Q: The target is a Fic-like C-terminal domain-containing protein (Fic: filamentation induced by cAMP) from the FCB group.

Target sequence: MNGSQSNTRQASDKYPTSSPFILSLILIIGGQQRSTKDLLVAMNLKDRENFMEKYLSPAIREGFIAMLYPDSLRHPRQKYLLTPKGLAIYNSKHEVPFSK

Starting nanobody, numbered sequentially along the chain: QVQLVESGGGSVQAGGSLRLSCAASGSTSSIKTMAWFRQAPGKGREGVAVISGGIYYADAVKGRFTISQDNAKNTLYLQMNSLKPEDTAMYYCAATVLPLPRPLVYYSELYLYWGQGTQVTVSS

Backbone model:
Amino acid sequence: MNGSQSNTRQASDKYPTSSPFILSLILIIGGQQRSTKDLLVAMNLKDRENFMEKYLSPAIREGFIAMLYPDSLRHPRQKYLLTPKGLAIYNSKHEVPFSK
Amino acid sequence: QVQLVESGGGSVQAGGSLRLSCAASGSTSSIKTMAWFRQAPGKGREGVAVISGGIYYADAVKGRFTISQDNAKNTLYLQMNSLKPEDTAMYYCAATVLPLPRPLVYYSELYLYWGQGTQVTVSS
């Protein structure tokens, strides 16, 4: 037997997104509105282009995250927040304890 | 593309020590975070220790467990000292391509690769 774990197989398969990048961003935003700078700090990421390409753009394209100012891409106070679709995933997550 | 194989589990009396190893093979250069999780009978899976830019421990194991990594061997270790009966669990090695920040290191859903587990049993 190859030791398959039936309850934790393929974390991406358990999310509507199928992307751990998008899921991680959803979990960090939650019910807040966050700028790109705040998200980079909160996620401990340094590469802005990689963040936009692998995290933010896909999350917006798939409908989980919206811009606070959708008509002004370069708005000086632009922030990102979860859509109702993104919030549904956020609210459905089991709490993951550090320890019991 | 990544395979993780744990070893080093076993039975020990309370107060004893064990050292777990996790050998990683395959496309390991893409791995940014490695961790140990555990699952006790009748309980959910929980994070134990994580290397992701920094080193993080669950409160229950701080000061007793030490996570380390041998870069040359693609091997992750967990040194477990002062073991208690409540440490009895199946221990899993896990890895992901994401560099996870502290709030996310214990979300098992973010880990892409998992070993089969190694049993640790601590008797009183």
């Amino acid at each position: 037997m190859n030791g398959s774990q039936s309850n934790t197989r393929q974390a991406s398969d358990k999310y509507p997104t199928s992307s751990p990048f998008i899921l991680s961003l959803i979990l960090i935003i939650g019910g807040q509105q966050r700028s790109t700078k705040d998200l980079l700090v909160a996620m401990n990421l340094k590469d802005r282009e990689n963040f936009m390409e692998k995290y933010l753009s896909p999350a917006i394209r798939e409908g989980f995250i919206a811009m606070l100012y959708p008509d002004s891409l370069r708005h000086p106070r632009q922030k990102y927040l979860l859509t109702p679709k993104g919030l549904a995933i956020y609210n459905s997550k089991h709490e993951v304890p550090f320890s019991k | 593309q990544v395979q993780l194989v744990e070893s080093g589990g076993g039975s020990v009396q309370a107060g004893g020590s064990l050292r777990l190893s996790c050998a990683a093979s395959g496309s390991t250069s893409s791995i940014k975070t490695m961790a140990w999780f555990r699952q006790a009978p009748g309980k959910g899976r929980e994070g134990v220790a994580v290397i992701s830019g920094g080193i993080y421990y669950a409160d229950a194991v701080k000061g007793r467990f030490t996570i380390s990594q041998d870069n040359a061997k693609n091997t992750l270790y967990l040194q477990m000292n002062s073991l208690k009966p409540e440490d009895t669990a199946m221990y899993y090695c896990a890895a992901t391509v994401l560099p996870l920040p502290r709030p996310l290191v214990y979300y098992s859903e973010l880990y892409l690769y998992w070993g089969q587990g190694t049993q640790v049993t601590v008797s009183s």

A: None of these binders has been made or tested; all structures and binding effects are predictions.

Q: Is the candidate with Y106V and L110F worth pursuing for binding?

A: No, it is predicted to bind far worse. In the binder's CDR3 loop, Tyr106 rests against target Phe98, and Leu110 against target Pro20, Leu23 and Ser24. With both edits, no reliable binding position emerges. Valine may be too short or phenylalanine too bulky. The starting design remains the template, the best design so far, on which edits are made.

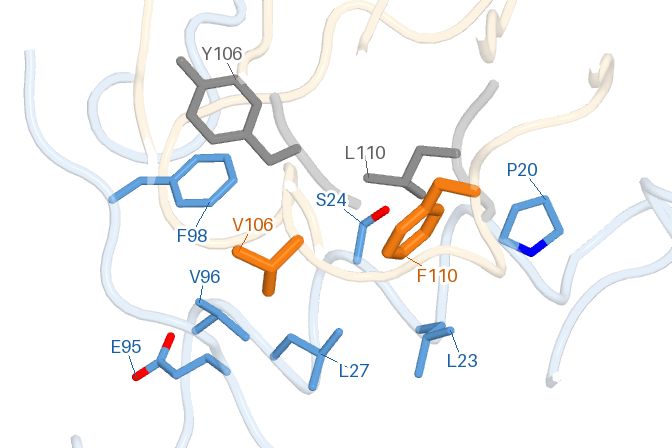
Y106V and L110F near target Pro20, Leu23, Ser24 and Phe98, with old side chains gray, new ones orange and target residues blue. The close-ups each come from a single predicted structure, whose polar contacts are dashed; the description keeps to bonds found in a majority of the models.

Q: Would you expect G53K to loosen the binder's hold?

A: No, the predicted hold is about the same. Binder Gly53, in CDR2, has no consistent partner, whereas lysine reaches target Asn44 and the binder shifts. The added contact brings no clear gain, so the template keeps glycine.

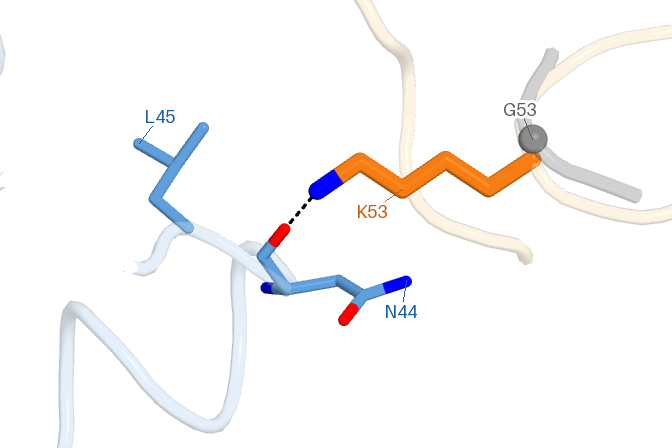
G53K with target Asn44 and Leu45.

Q: I'm deciding whether to order L112R. Does it bind better or worse than the template?

A: Worse; predicted binding drops sharply. Leu112 in CDR3 lies against target Pro20, and the arginine candidate has no dependable placement. A long, charged side chain may be a poor match for that nonpolar ring.

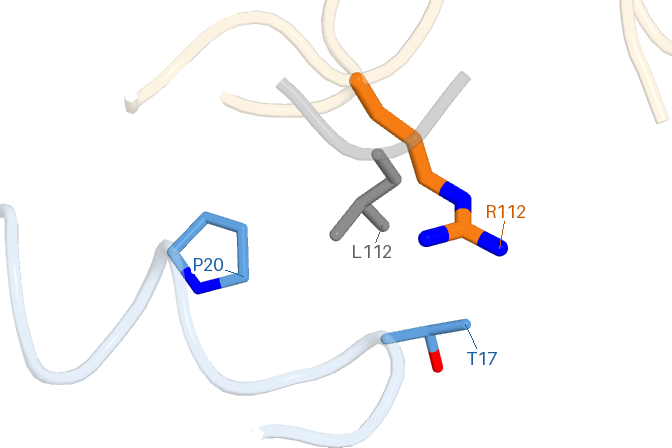
L112R with target Thr17 and Pro20.

Q: Any binding benefit from Y106E with E109Y?

A: None; the pair is a large predicted liability. In the template, binder Tyr106 meets target Phe98 and binder Glu109 meets target Lys93. The candidate finds no convincing fit. Putting a charge beside phenylalanine and removing an acid beside lysine could each contribute.

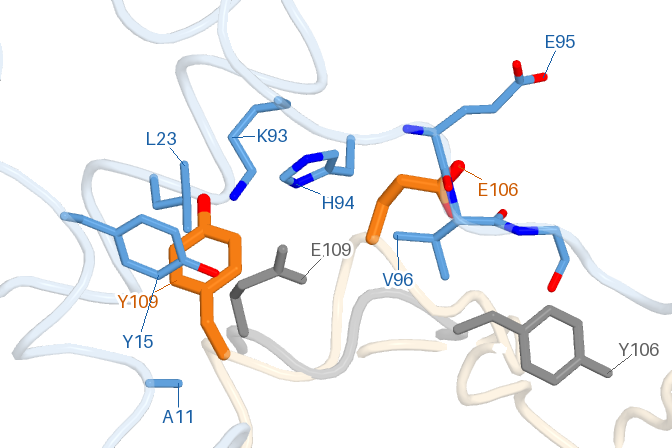
Y106E and E109Y overlaid on the template's pose, near target Leu23, Lys93, His94 and Val96.

Q: Is L112W worth pursuing?

A: No, its computed binding is far worse. Binder Leu112's contact with target Pro20 gives way to an uncertain placement. Tryptophan is hydrophobic too, so its size or shape is the likelier problem.

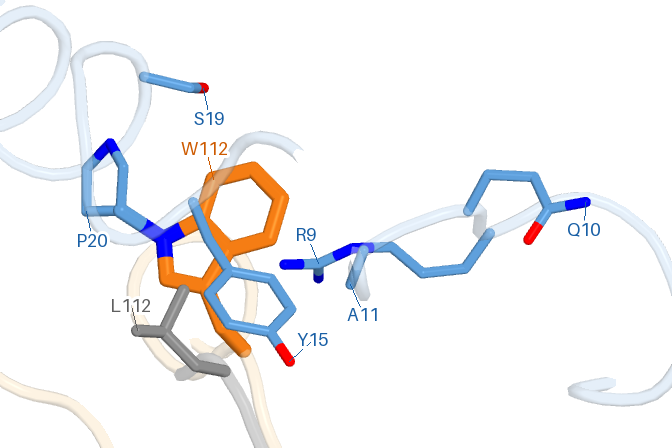
L112W with target Tyr15, Ser19 and Pro20.

Q: Would you expect L98R to loosen the hold?

A: Yes, the predicted hold loosens greatly. Leu98 in CDR3 covers Pro20 and Phe21 on a target helix, and with arginine no credible complex forms. Burying a charge against those nonpolar rings is probably costly.

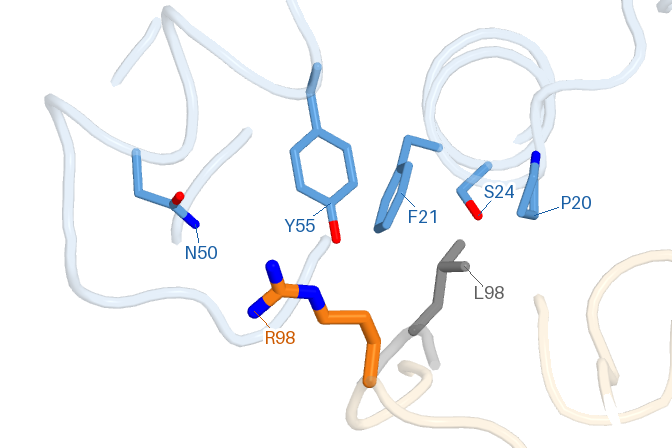
L98R with target Pro20, Phe21, Ser24 and Tyr55.

Q: I might order D59R with Y111M. Better or worse than the template?

A: Much worse, by prediction. Asp59 in CDR2 only grazes target Ser99, and Tyr111 in CDR3 has no lasting target contact, yet the candidate cannot be placed with confidence. The contacts don't explain so large a loss.

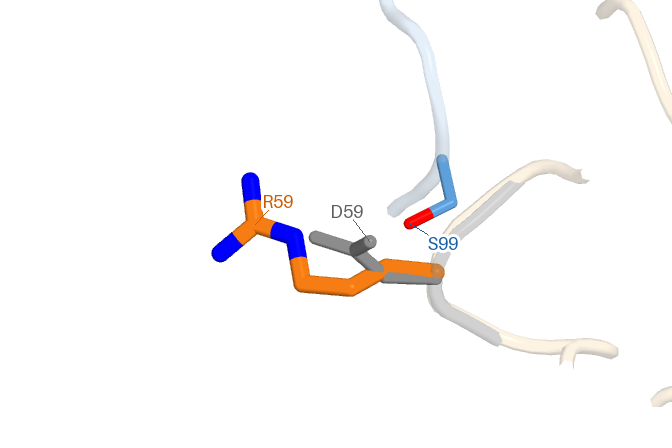
D59R overlaid on the template's pose, beside target Ser99.

Q: Any benefit from L104F with L110T?

A: None; expected binding falls steeply. Leu104 in CDR3 nestles among target Ser24, Leu27 and Ile28, while binder Leu110 covers the adjoining part of that helix. Afterward, no well-defined arrangement remains. Phenylalanine may crowd its site, or the smaller, more polar threonine may leave a gap.

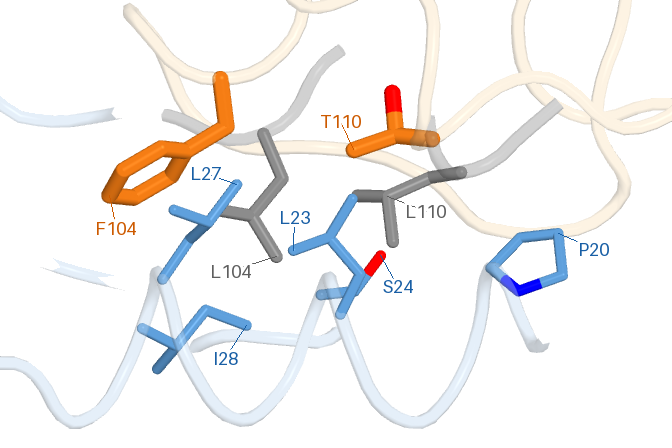
L104F and L110T with target Pro20, Leu23, Ser24, Leu27 and Ile28.

Q: Is Y107W with L110S worth pursuing?

A: No, it is predicted to bind far worse. Tyr107 in CDR3 leans on target Leu27 and Val96, and binder Leu110 on target Pro20, Leu23 and Ser24. The candidate has no trustworthy pose. Serine gives up most of leucine's nonpolar surface and tryptophan needs extra room, so either could be responsible.

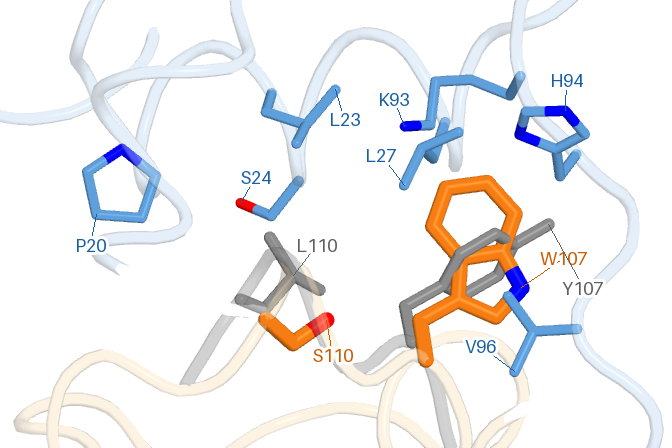
Y107W and L110S overlaid on the template's pose, near target Pro20, Leu23, Leu27 and Val96.

Q: Would A58L with L110V loosen the hold?

A: Yes, the modelled hold is much looser, with no settled binding position. Ala58 in CDR2 makes no regular target contact, while valine shortens binder Leu110's reach toward the target helix. Every replacement of Leu110 so far accompanies a large loss, which suggests leucine fits closely, though each comes with a second edit.

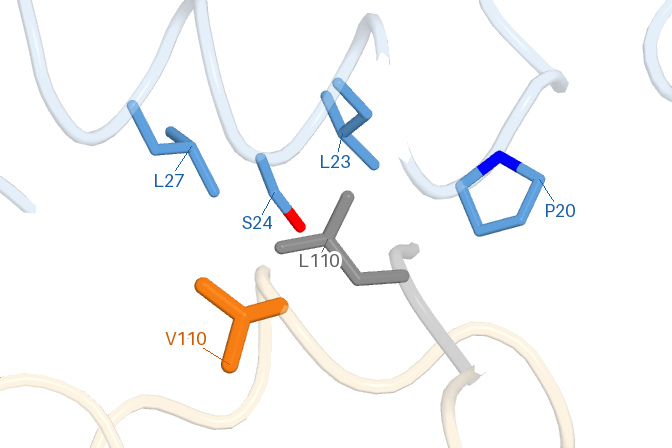
L110V with target Pro20, Leu23, Ser24 and Leu27.

Q: Suppose I order L104Q with Y106F. Does it bind better or worse?

A: Far worse, the prediction says. Binder Leu104's contacts with target Ser24, Leu27 and Ile28, and binder Tyr106's with target Phe98, give way to an unresolved interface. A polar amide may suit the largely hydrophobic helix face poorly, but the loss of tyrosine's hydroxyl can't be judged separately. The template is still the starting design.

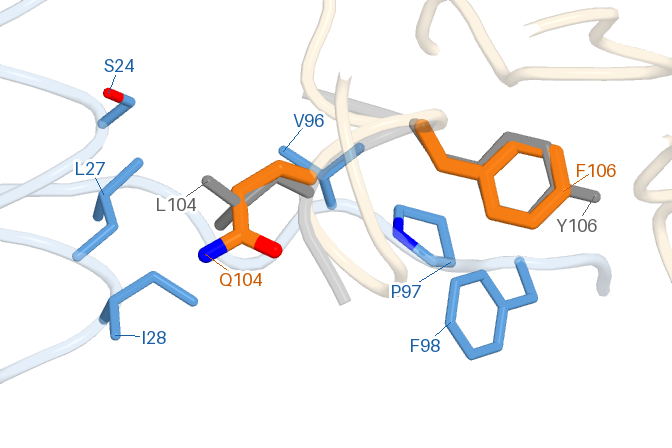
L104Q and Y106F overlaid on the template's pose, near target Ser24, Leu27, Ile28 and Phe98.

Q: Any binding benefit from L98M with Y106F?

A: Yes, a predicted benefit, and both edits enter the template. Binder Met98 keeps target Pro20 and Phe21 and adds Ser24 and Tyr55. Binder Phe106 leaves target Phe98 and merely brushes Ser99. Methionine's longer, flexible, nonpolar chain plausibly fills the site better, although neither edit is isolated. Y106F being acceptable here also points toward L104Q as the previous candidate's problem.

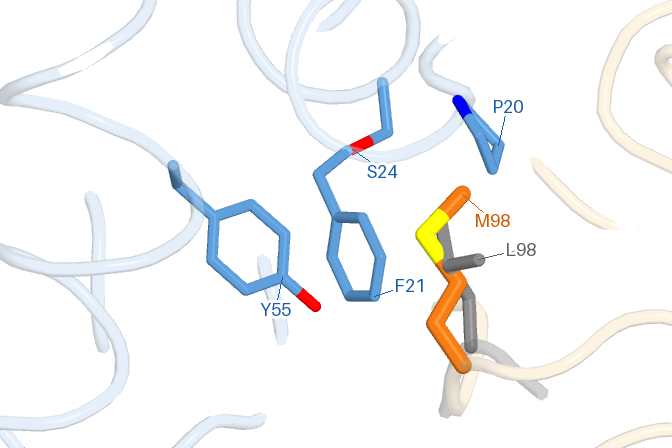
L98M with target Pro20, Phe21, Ser24 and Tyr55.

Q: Is R102E with P103M worth pursuing?

A: Not for binding, which is predicted to stay about level. In CDR3, Glu102 loses arginine's faint contacts with target Ser99 and Lys100. Binder Met103 settles against target Ile28 and Phe98, where proline only skims Phe98. Meanwhile, binder Glu109 loses target Lys93. Gains and losses may cancel, and neither edit is kept.

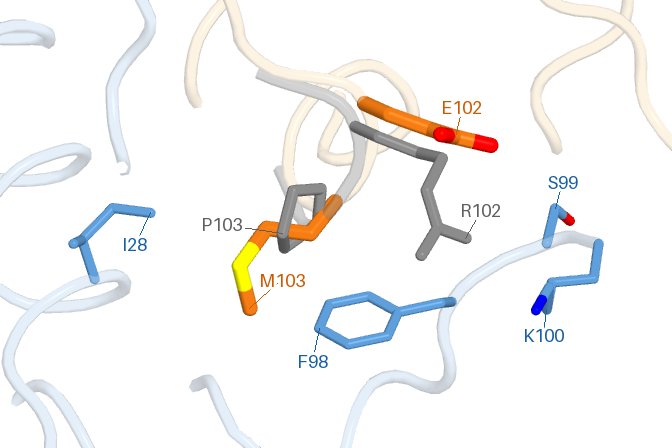
R102E and P103M with target Ile28, Phe98, Ser99 and Lys100.

Q: Would you expect S108E with L112Q to loosen the hold?

A: No, the predicted hold tightens, and this becomes the template. In CDR3, Glu108 lightly touches target Gln5, where serine has no stable partner. Binder Gln112 trades leucine's firmer contact with target Pro20 for glancing ones with Pro20 and Phe21. The binder repositions, so its Glu109 gains target Leu23 and its Met98 loses target Ser24.

The gain may come from that repositioning, and can't be assigned to either edit. Glutamine, neutral and moderate in size, may fit where arginine and tryptophan do not.

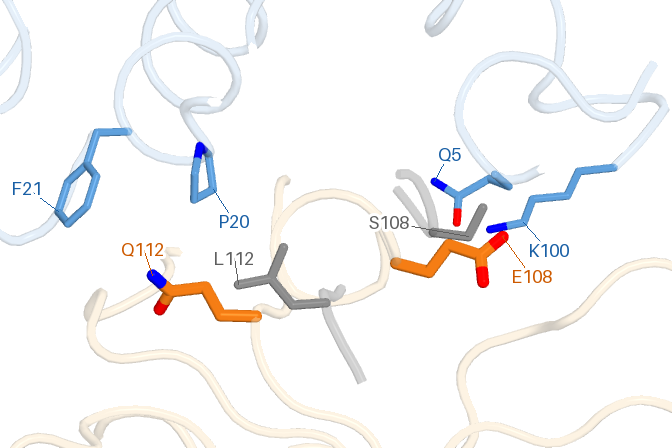
S108E and L112Q with target Gln5, Pro20, Phe21 and Lys100.

Q: I'm considering ordering V97G. Better or worse than the template?

A: Worse; predicted binding drops. Val97 in CDR3 sits against target Phe21. Glycine loses that contact and the binder moves. The missing nonpolar side chain, and perhaps a floppier loop, could account for it. Valine stays.

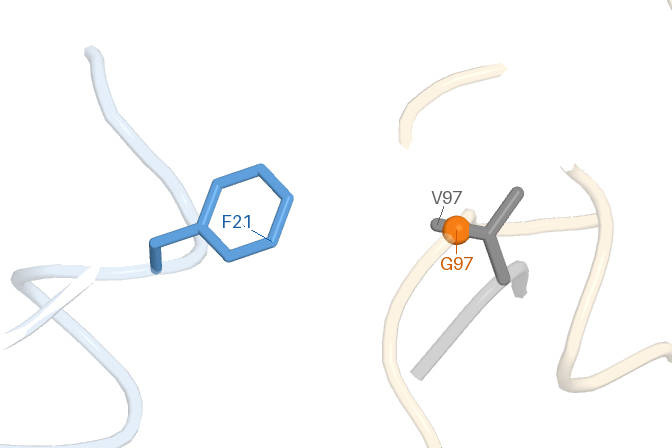
V97G with target Phe21.

Q: Any benefit from G53K on the current template?

A: Yes, a predicted benefit, and the edit is carried forward. Binder Lys53 again reaches target Asn44, which glycine does not. This time, as the pose adjusts, the backbone of binder Pro99 also gains a hydrogen bond to that asparagine. This may be why an edit that is neutral on the starting design helps here: its value depends on the rest of the binder.

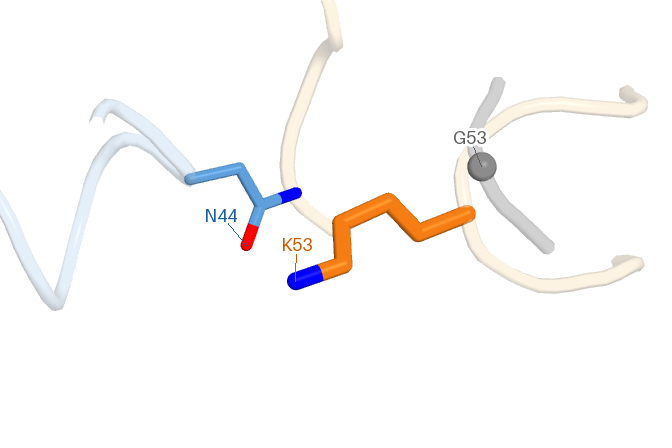
G53K with target Asn44.

Q: Is M98L with L100Q worth pursuing?

A: No, it is predicted to bind far worse. Binder Leu98 retains methionine's target partners, Pro20, Phe21 and Tyr55. But Gln100 in CDR3 loses the backbone hydrogen bond that Leu100 makes to target Asn44. The binder shifts, its Pro99 loses both hydrogen bond and packing with target Asn44, and its Pro101 leaves target Ala42. The losses cluster around L100Q, suggesting that leucine helps position this backbone, though M98L may contribute.

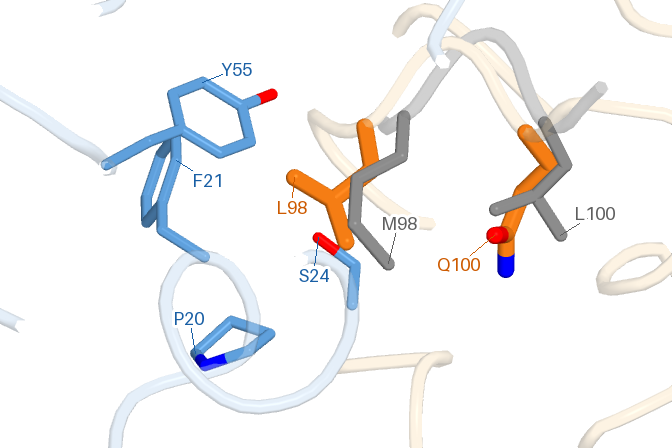
M98L and L100Q with target Pro20, Phe21, Ser24 and Tyr55.

Q: Which design is best overall?

A: The template carrying G53K, L98M, Y106F, S108E and L112Q. It is predicted to bind far better than the start, with a confidently modelled interface.

Its sequence: QVQLVESGGGSVQAGGSLRLSCAASGSTSSIKTMAWFRQAPGKGREGVAVISKGIYYADAVKGRFTISQDNAKNTLYLQMNSLKPEDTAMYYCAATVMPLPRPLVFYEELYQYWGQGTQVTVSS

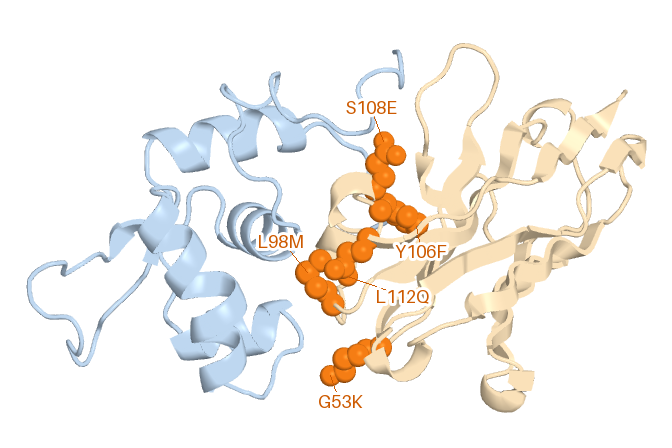
The whole final complex, with the target pale blue, the binder pale orange and side chains that differ from the start as orange spheres.

Q: What does this target want from a binder?

A: The predictions favor a CDR3 that lays closely fitted nonpolar side chains along the target helix from Pro20 to Ile28. Binder Val97 and Met98 cover target Phe21, with the methionine also reaching Pro20 and Tyr55. Binder Leu110 covers target Pro20, Leu23 and Ser24, while binder Leu104 and the aromatic Tyr107 meet around target Leu27.

They also favor polar anchors nearby. Target Asn44 takes backbone hydrogen bonds from binder Pro99 and Leu100, plus contact from the long side chain of binder Lys53. Alongside, binder Pro101 rests on target Ala42 and Met43. Elsewhere, the binder's acidic Glu109 forms a salt bridge with target Lys93.

In the binder, the predictions argue against arginine at 98, arginine or tryptophan at 112, and glycine at 97. Replacing Leu100, Leu104 or Leu110 also looks risky, though that evidence comes only from paired edits.